Biochemist: What surface does the binder cover on this zinc-finger domain-containing transcription factor from Prauserella?

Structural biologist: Cysteine-bearing loops, an acidic stretch and a neighbouring patch rich in aromatics. All structures and binding outcomes here are computed, with no measured affinities behind them.

Biochemist: The target sequence is: MSNMSDAVPCPRCHGQGVVLTAKIVRTQELIRICDECDAVWPPDADLDVRRFVDFGTYMERQGFPGLWDEIVEL

The starting nanobody, numbered sequentially rather than by an antibody scheme, is: DVQLVESGGGLVQPGGSLRLSCAYSGSSISNAAVDWYRQAPGKERELVAGIAINGRRRADSTNYADSVKGRFTISRDSAKNTVYLQMNSLKPEDTAVYYCNANTGGDWDAEDYWGQGTQVTVSS

A model of the two together, with the target as the first chain:
Amino acid sequence: MSNMSDAVPCPRCHGQGVVLTAKIVRTQELIRICDECDAVWPPDADLDVRRFVDFGTYMERQGFPGLWDEIVEL
Amino acid sequence: DVQLVESGGGLVQPGGSLRLSCAYSGSSISNAAVDWYRQAPGKERELVAGIAINGRRRADSTNYADSVKGRFTISRDSAKNTVYLQMNSLKPEDTAVYYCNANTGGDWDAEDYWGQGTQVTVSS
Repeated sequence: MSNMSDAVPCPRCHGQGVVLTAKIVRTQELIRICDECDAVWPPDADLDVRRFVDFGTYMERQGFPGLWDEIVEL
Repeated sequence: DVQLVESGGGLVQPGGSLRLSCAYSGSSISNAAVDWYRQAPGKERELVAGIAINGRRRADSTNYADSVKGRFTISRDSAKNTVYLQMNSLKPEDTAVYYCNANTGGDWDAEDYWGQGTQVTVSS
């Protein structure tokens, strides 16, 4: 499939992980998330190392577990 | 009120070691991403090391700038609400003020919390 997600090196973890597009199942919200350090950005935002939100903290603020079971990778 | 205090800096010879601490009060860092930055005179603040929970593995994930990889180790003690930066094999170019920063707001617009920093000087 030539439509494979383009791997984007995560700026927060120095490329250790890649930034993926995912959807939070409960809310249907789209996010960009690093598969190693769990840094999250809005779906269409620039991947700015100073503007990420931690996935666990983001989910817990909403009352949800900070686990990848809560998201679907797109 | 959230406060953080960096400590553990000092003067050390090249090849020496220091352990920096970042202690938080007012909020738990057990799930937070915590980063160490440094700023040398005349330079921009740079990200040095970070720690976060990887929600897939349910374990800490750590990351490092290439310039410190293999020499620095970040770790977290959630019971003490503290993050550490163990710095080994120090070089003169590691001289800087070191700052820790925690992503605890859970909000795109939340302001970062920064301490006053701790000076590390590596000199003969």

Substitutions are always in the binder, and the residues they contact are the target's. Each round is compared with the parent, the best design so far.

Take Ala33Gly+Gly50Arg+Arg56Pro. In CDR1, Ala33 rests against target Phe52 and Asp54; in CDR2, Gly50 grazes Arg12 and Arg56 lies against Trp68. A help, a hindrance or neither?

Structural biologist: A large predicted hindrance, with no reliable placement of the binder. Arginine near target Arg12 could be repelled, and proline restricts the loop, but the causes can't be separated.

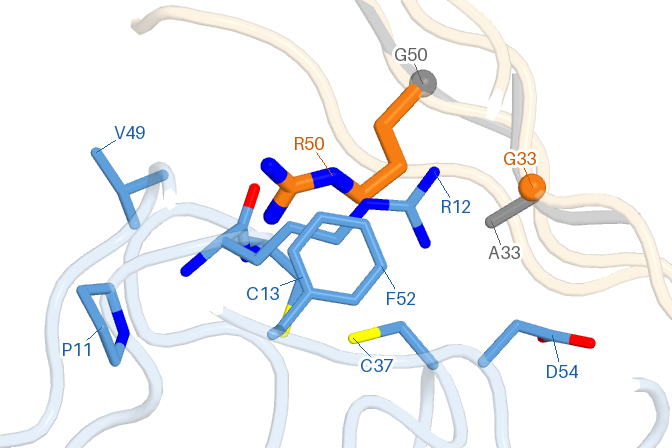
Ala33Gly and Gly50Arg on the parent's pose near target Arg12, Phe52 and Asp54, with old side chains gray, new ones orange and target residues blue. Dashes in these pictures mark polar contacts in a single prediction; the description keeps to bonds found in a majority of the models.

Biochemist: CDR1's Asn31 hydrogen-bonds to target Glu60. In CDR2, Ala52 brushes Arg12, Cys37 and Asp54, while Asn54 bonds to the backbone of Asp35 and Glu36. Does Asn31Arg+Ala52Gln+Asn54Tyr leave binding intact?

Structural biologist: No, predicted binding is badly impaired, and the pose is uncertain. Three larger side chains may crowd the interface.

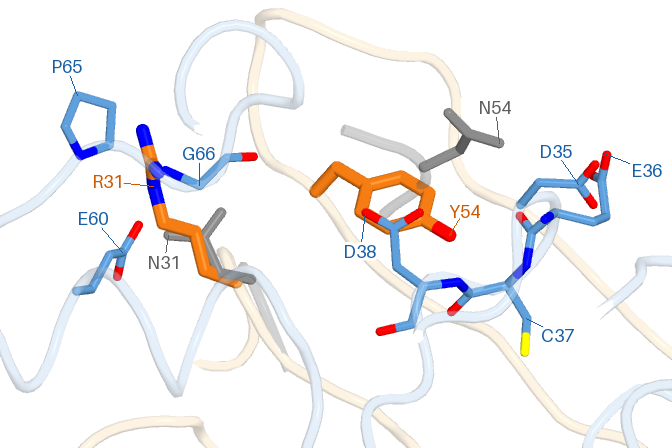
Asn54Tyr and Asn31Arg on the parent's pose near target Asp35, Glu36 and Glu60.

Biochemist: Would Ala33Leu alone, beside target Phe52 and Asp54, be expected to raise or lower binding?

Structural biologist: Lower it sharply, most likely. No dependable pose emerges, so perhaps leucine lacks room in this parent.

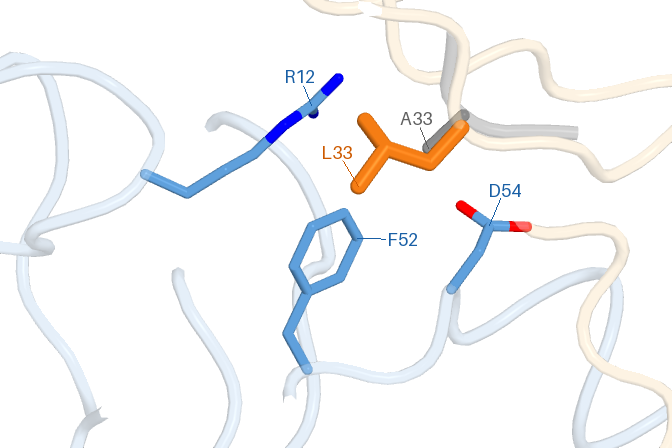
Ala33Leu on the parent's pose near target Arg12, Phe52 and Asp54.

Biochemist: The backbone of CDR2's Gly55 hydrogen-bonds to target Asp38 and Trp68. Should Gly55Leu bind worse than the parent?

Structural biologist: Yes, worse in the prediction. Leucine keeps the Asp38 bond and leans on that residue, but loses the Trp68 bond. Glycine's flexibility may suit this loop.

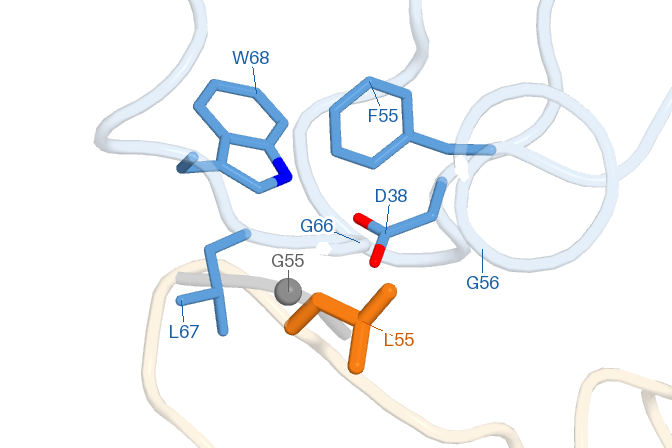
Gly55Leu near target Asp38 and Trp68.

Biochemist: Binder Arg56 contacts target Trp68, Arg58 touches Leu67 and pairs with Asp69, and CDR3's Gly105 bonds to Arg61 through its backbone. Is Arg56Tyr+Arg58Tyr+Gly105Tyr a predicted improvement?

Structural biologist: No, a big step backward, with no credible pose. Removing two positive charges near an acidic surface could hurt, as could bulk at 105.

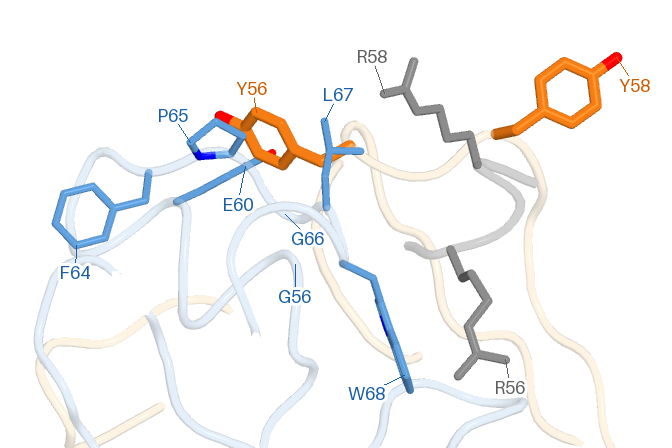
Arg56Tyr and Arg58Tyr on the parent's pose near target Leu67 and Trp68.

Biochemist: In CDR3, Gly106 skims target Val53, Thr57, Tyr58 and Arg61, and Asp109 has no lasting partner. Your verdict on Gly106Arg+Asp109Tyr?

Structural biologist: A predicted help, and this becomes the parent. Both new residues make only light contact, Tyr109 with target Arg50, Arg51 and Phe52. Removing a negative charge there may help, though neither substitution is isolated. Elsewhere, binder Ala52 gains contact with Cys37, and binder Asp35 loses its salt bridge to Arg12.

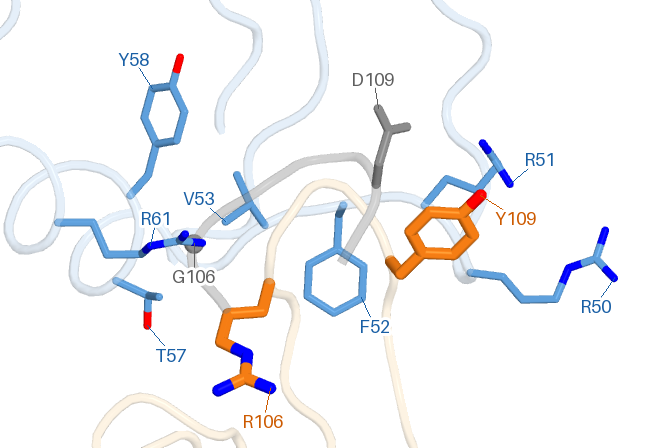
Gly106Arg and Asp109Tyr near target Arg50, Arg51, Phe52 and Arg61.

Biochemist: CDR2's Arg57 forms a salt bridge with target Glu36, and CDR3's Trp108 nestles against Val40, Trp41, Pro42, Phe52, Val53 and Tyr58. Does binding survive Arg57Gly+Trp108Tyr?

Structural biologist: No, it is predicted to suffer greatly. Glycine gives up the salt bridge, and the smaller tyrosine no longer reaches Val40 or Tyr58. Either loss could matter.

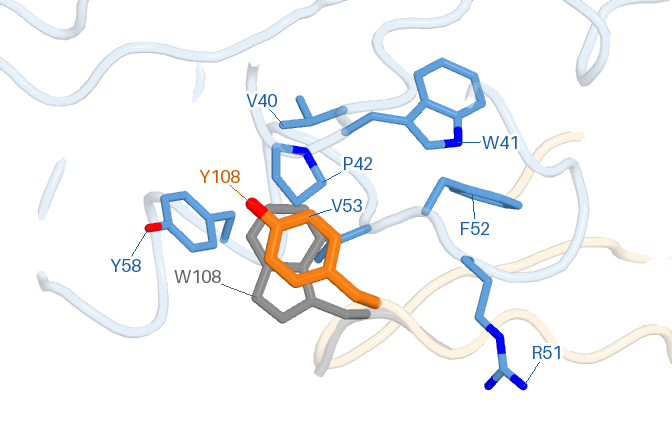
Trp108Tyr near target Val40, Trp41, Phe52 and Tyr58.

Biochemist: Binder Gly105 now hydrogen-bonds to target Asp54, and Tyr109 grazes Arg50, Arg51 and Phe52. Would Gly105Leu+Tyr109Trp raise or lower predicted binding?

Structural biologist: Lower it. The binder shifts, Leu105 loses the Asp54 bonds, and both new side chains merely brush the target. The added bulk may displace CDR3.

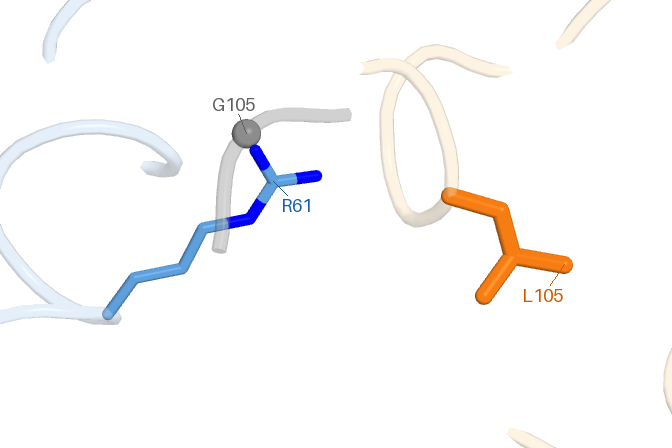
Gly105Leu near target Arg61, with the parent laid onto the new pose.

Biochemist: Binder Asn54 bonds to target Glu36 and the backbone of Asp35. Should Asn54Ser bind worse?

Structural biologist: No, it is predicted to bind better and is carried forward. Serine drops the Glu36 bond but still touches that residue and keeps the Asp35 bond. A smaller donor may fit more comfortably.

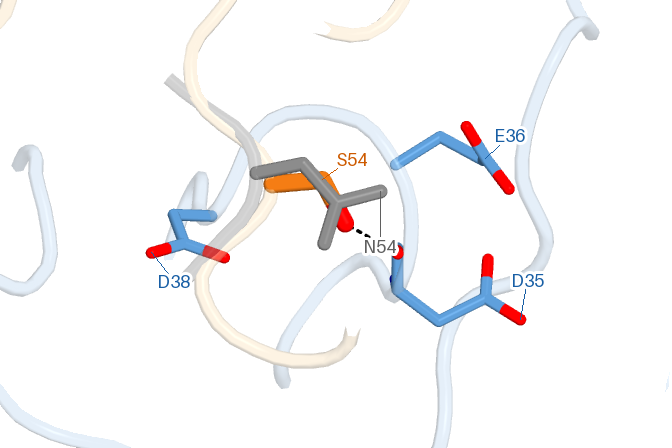
Asn54Ser near target Asp35, Glu36 and Asp38.

Biochemist: CDR3's Ala110 lies against target Arg50 and Phe52, with a backbone bond to Arg50. Is Ala110Ser an improvement?

Structural biologist: No, a large predicted setback. The pose moves and serine has no stable contact. Why one hydroxyl does so much is unclear.

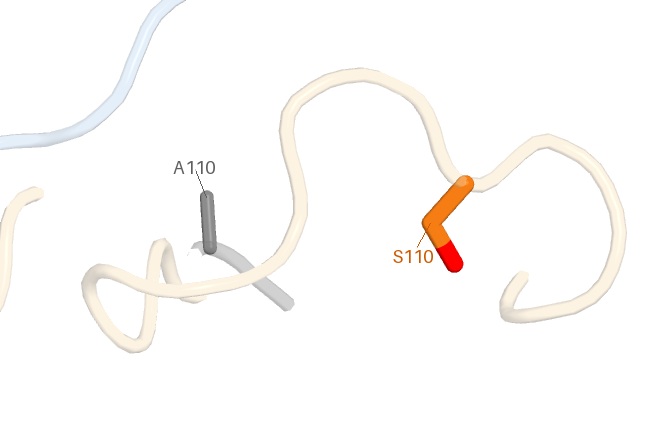
Ala110Ser, with the parent laid onto the new pose and no target residue close enough to draw.

Biochemist: Binder Ser54 bonds to the target's Asp35 backbone and touches Glu36. Does Ser54Thr help or hinder?

Structural biologist: It hinders greatly in the model. Threonine bonds to target Asp38 instead; its extra methyl may prevent the geometry that serine and asparagine both achieve.

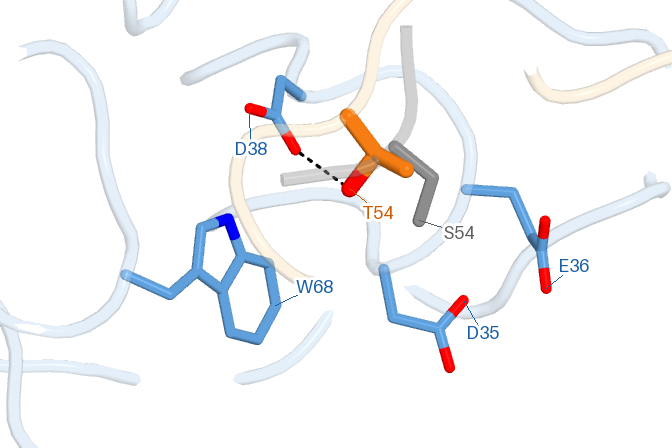
Ser54Thr near target Asp35, Glu36 and Asp38.

Biochemist: In CDR3, Asn103 hydrogen-bonds to target Arg12, and Gly105 to Asp54. Does Asn103Asp+Gly105Val leave binding intact?

Structural biologist: No, predicted binding falls steeply. In a shifted pose, Asp103 makes new hydrogen bonds but sits near the like charge of target Asp54, while Val105 loses glycine's bonds. Repulsion and crowding may both contribute.

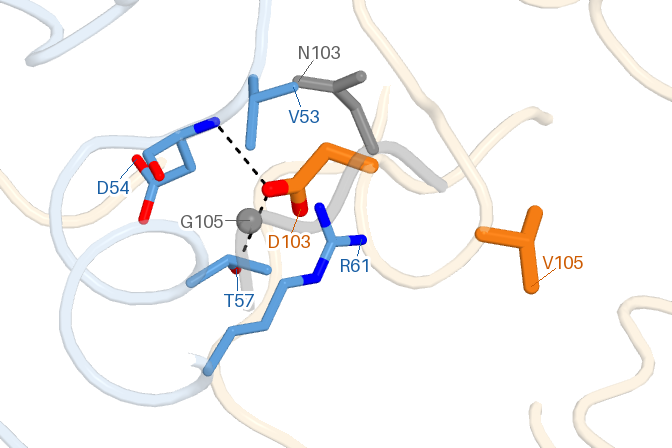
Asn103Asp and Gly105Val near target Asp54, Thr57 and Arg61, with the parent laid onto the new pose.

Biochemist: Binder Arg56 now pairs with target Asp35 and Glu73 and touches Trp68, while Ser54 holds the Asp35 backbone. Would Ser54Val+Arg56Asp raise or lower binding?

Structural biologist: Lower it drastically, the prediction says, leaving no trustworthy pose. Valine has no hydroxyl to donate, and aspartate would face acidic residues.

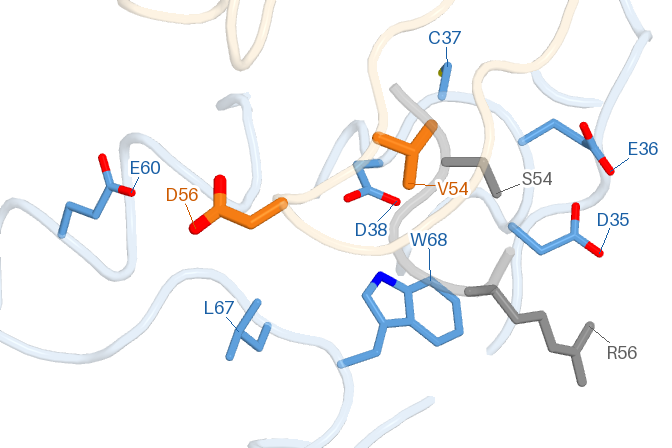
Arg56Asp and Ser54Val on the parent's pose near target Asp35, Glu36 and Trp68.

Biochemist: CDR1's Asp35 bonds to target His14, CDR2's Ile53 skims Glu36, Cys37 and Asp38, and Gly105 bonds to Asp54. Should Asp35Leu+Ile53Phe+Gly105Ala bind worse?

Structural biologist: Yes, far worse by prediction. The binder shifts, Leu35 meets target Arg12 and Phe52, Phe53 makes only glancing contact, and Ala105 turns to Val53 and Arg61. Losing the His14 and Asp54 bonds may outweigh the new packing.

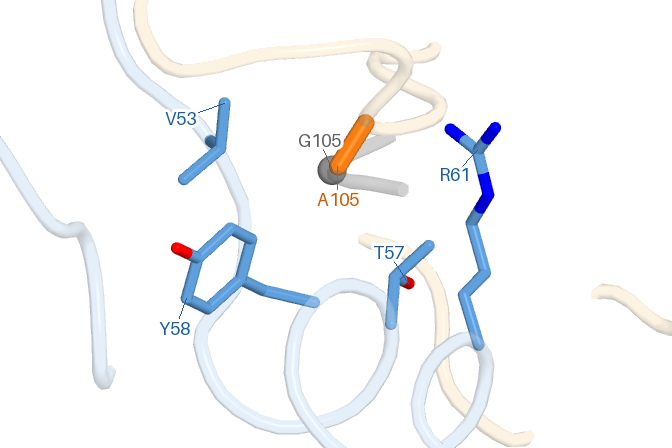
Gly105Ala near target Val53 and Arg61, with the parent laid onto the new pose.

Biochemist: Binder Ala33 now rests on target Arg12, and Ala110 on Arg50 and Phe52. Is Ala33Leu+Ala110Ser a predicted improvement?

Structural biologist: No, a long step backward. Leucine reaches target Arg12, Ala39, Phe52 and Asp54, but Ser110 again has no lasting contact, which may be the greater cost.

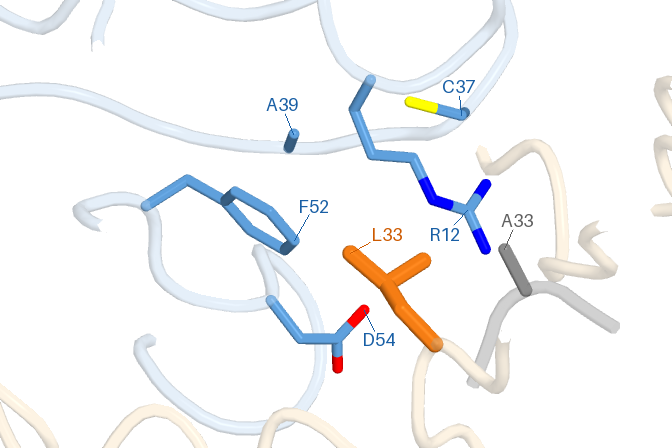
Ala33Leu near target Arg12, Ala39, Phe52 and Asp54.

Biochemist: Binder Asp35 bonds to target His14, Ala52 touches Cys37, and Ser54 bonds to the target's Asp35. Your verdict on Asp35Leu+Ala52Phe+Ser54Glu?

Structural biologist: A major predicted hindrance. Phe52 of the binder reaches target Arg12 and Cys13, but Leu35 and Glu54 find no steady partners. Glutamate probably suits that acidic stretch poorly.

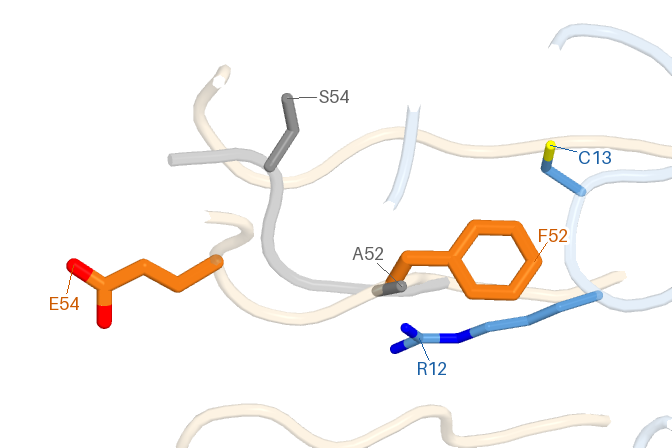
Ala52Phe and Ser54Glu with target Arg12 and Cys13, the parent laid onto the new pose.

Biochemist: CDR3's Thr104 grazes target Arg12, Phe52 and Asp54; Ala33 still touches Arg12, and Ala110 Arg50 and Phe52. Does Ala33Leu+Thr104Ile+Ala110Ser leave binding intact?

Structural biologist: Yes, and predicted binding improves, making this the parent. Leu33 rests on target Arg12, and Ser110 keeps alanine's contacts while adding a hydrogen bond to the Val49 backbone. Only Thr104Ile separates this from the earlier pair, so it makes the difference in this setting. Its light contacts don't explain why; perhaps it steadies CDR3.

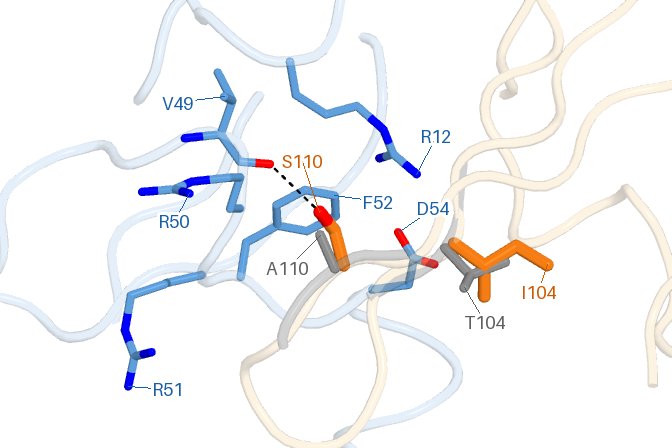
Ala110Ser and Thr104Ile near target Arg12, Val49, Arg50 and Phe52.

Biochemist: With binder Leu33 against target Arg12 and Gly105 bonded to Asp54, would Leu33Ile+Gly105Asn raise or lower binding?

Structural biologist: Lower it greatly, most likely, as the model finds no convincing placement. Either branching at 33 or a side chain at 105 could be responsible.

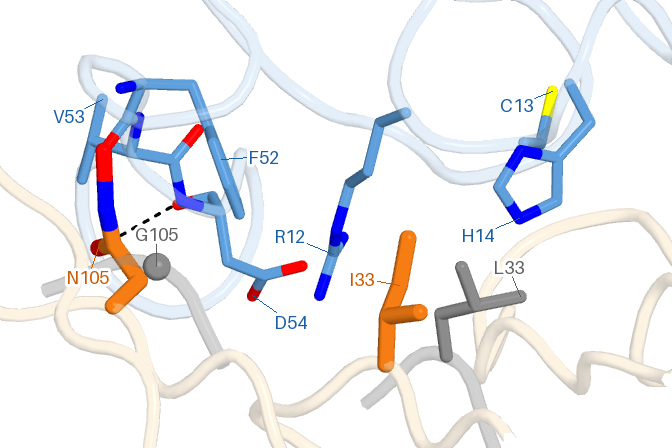
Gly105Asn and Leu33Ile near target Arg12, Phe52 and Asp54.

Biochemist: Should Gly105Arg alone, at that same contact with target Asp54, bind worse?

Structural biologist: Yes, much worse in the prediction, with no reliable pose despite the opposite charges. Every variant replacing Gly105 falls behind, suggesting little room there, though only arginine is tested alone.

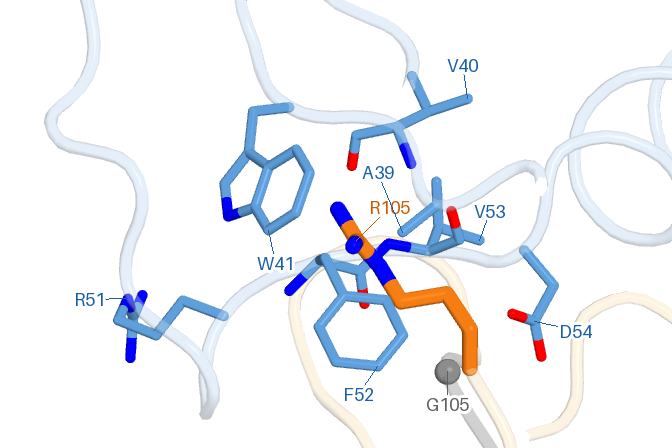
Gly105Arg on the parent's pose near target Phe52, Val53 and Asp54.

Biochemist: Which design is best overall?

Structural biologist: The one carrying Ala33Leu+Asn54Ser+Thr104Ile+Gly106Arg+Asp109Tyr+Ala110Ser. It is predicted to bind far better than the start, with a confidently modelled interface.

Its sequence is: DVQLVESGGGLVQPGGSLRLSCAYSGSSISNALVDWYRQAPGKERELVAGIAISGRRRADSTNYADSVKGRFTISRDSAKNTVYLQMNSLKPEDTAVYYCNANIGRDWYSEDYWGQGTQVTVSS

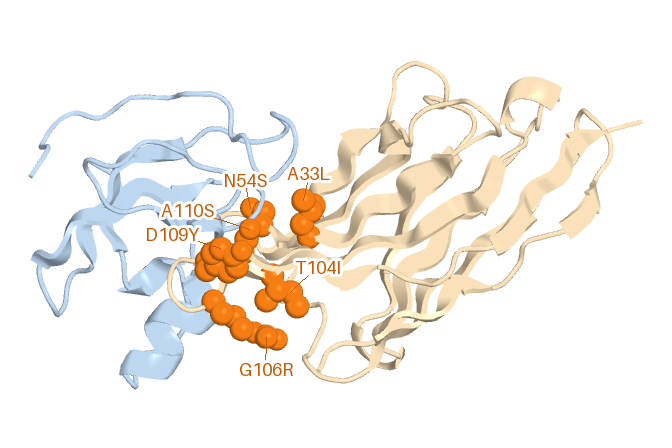
The final complex, target pale blue and binder pale orange, with side chains that differ from the start as orange spheres.

Biochemist: So what does this target want from a binder?

Structural biologist: In CDR2, the predictions favor serine at 54 to bond with the target's Asp35 backbone, glycine at 55, and arginines at 56 and 57 facing target Asp35, Glu73 and Glu36. In CDR3, they favor Asn103 against target Arg12, glycine at 105 against Asp54, and tryptophan at 108 across the hydrophobic patch. Binder Tyr109 and Ser110 add hydrogen bonds to the target's backbone, and binder Asp35 holds His14.

They disfavor side chains at 55 and 105, branching or bulk at 54, and acids facing the acidic stretch, although much of that evidence comes from combined substitutions. Context matters too: Leu33 and Ser110 each lower predicted binding alone, and are favored here only together with Ile104.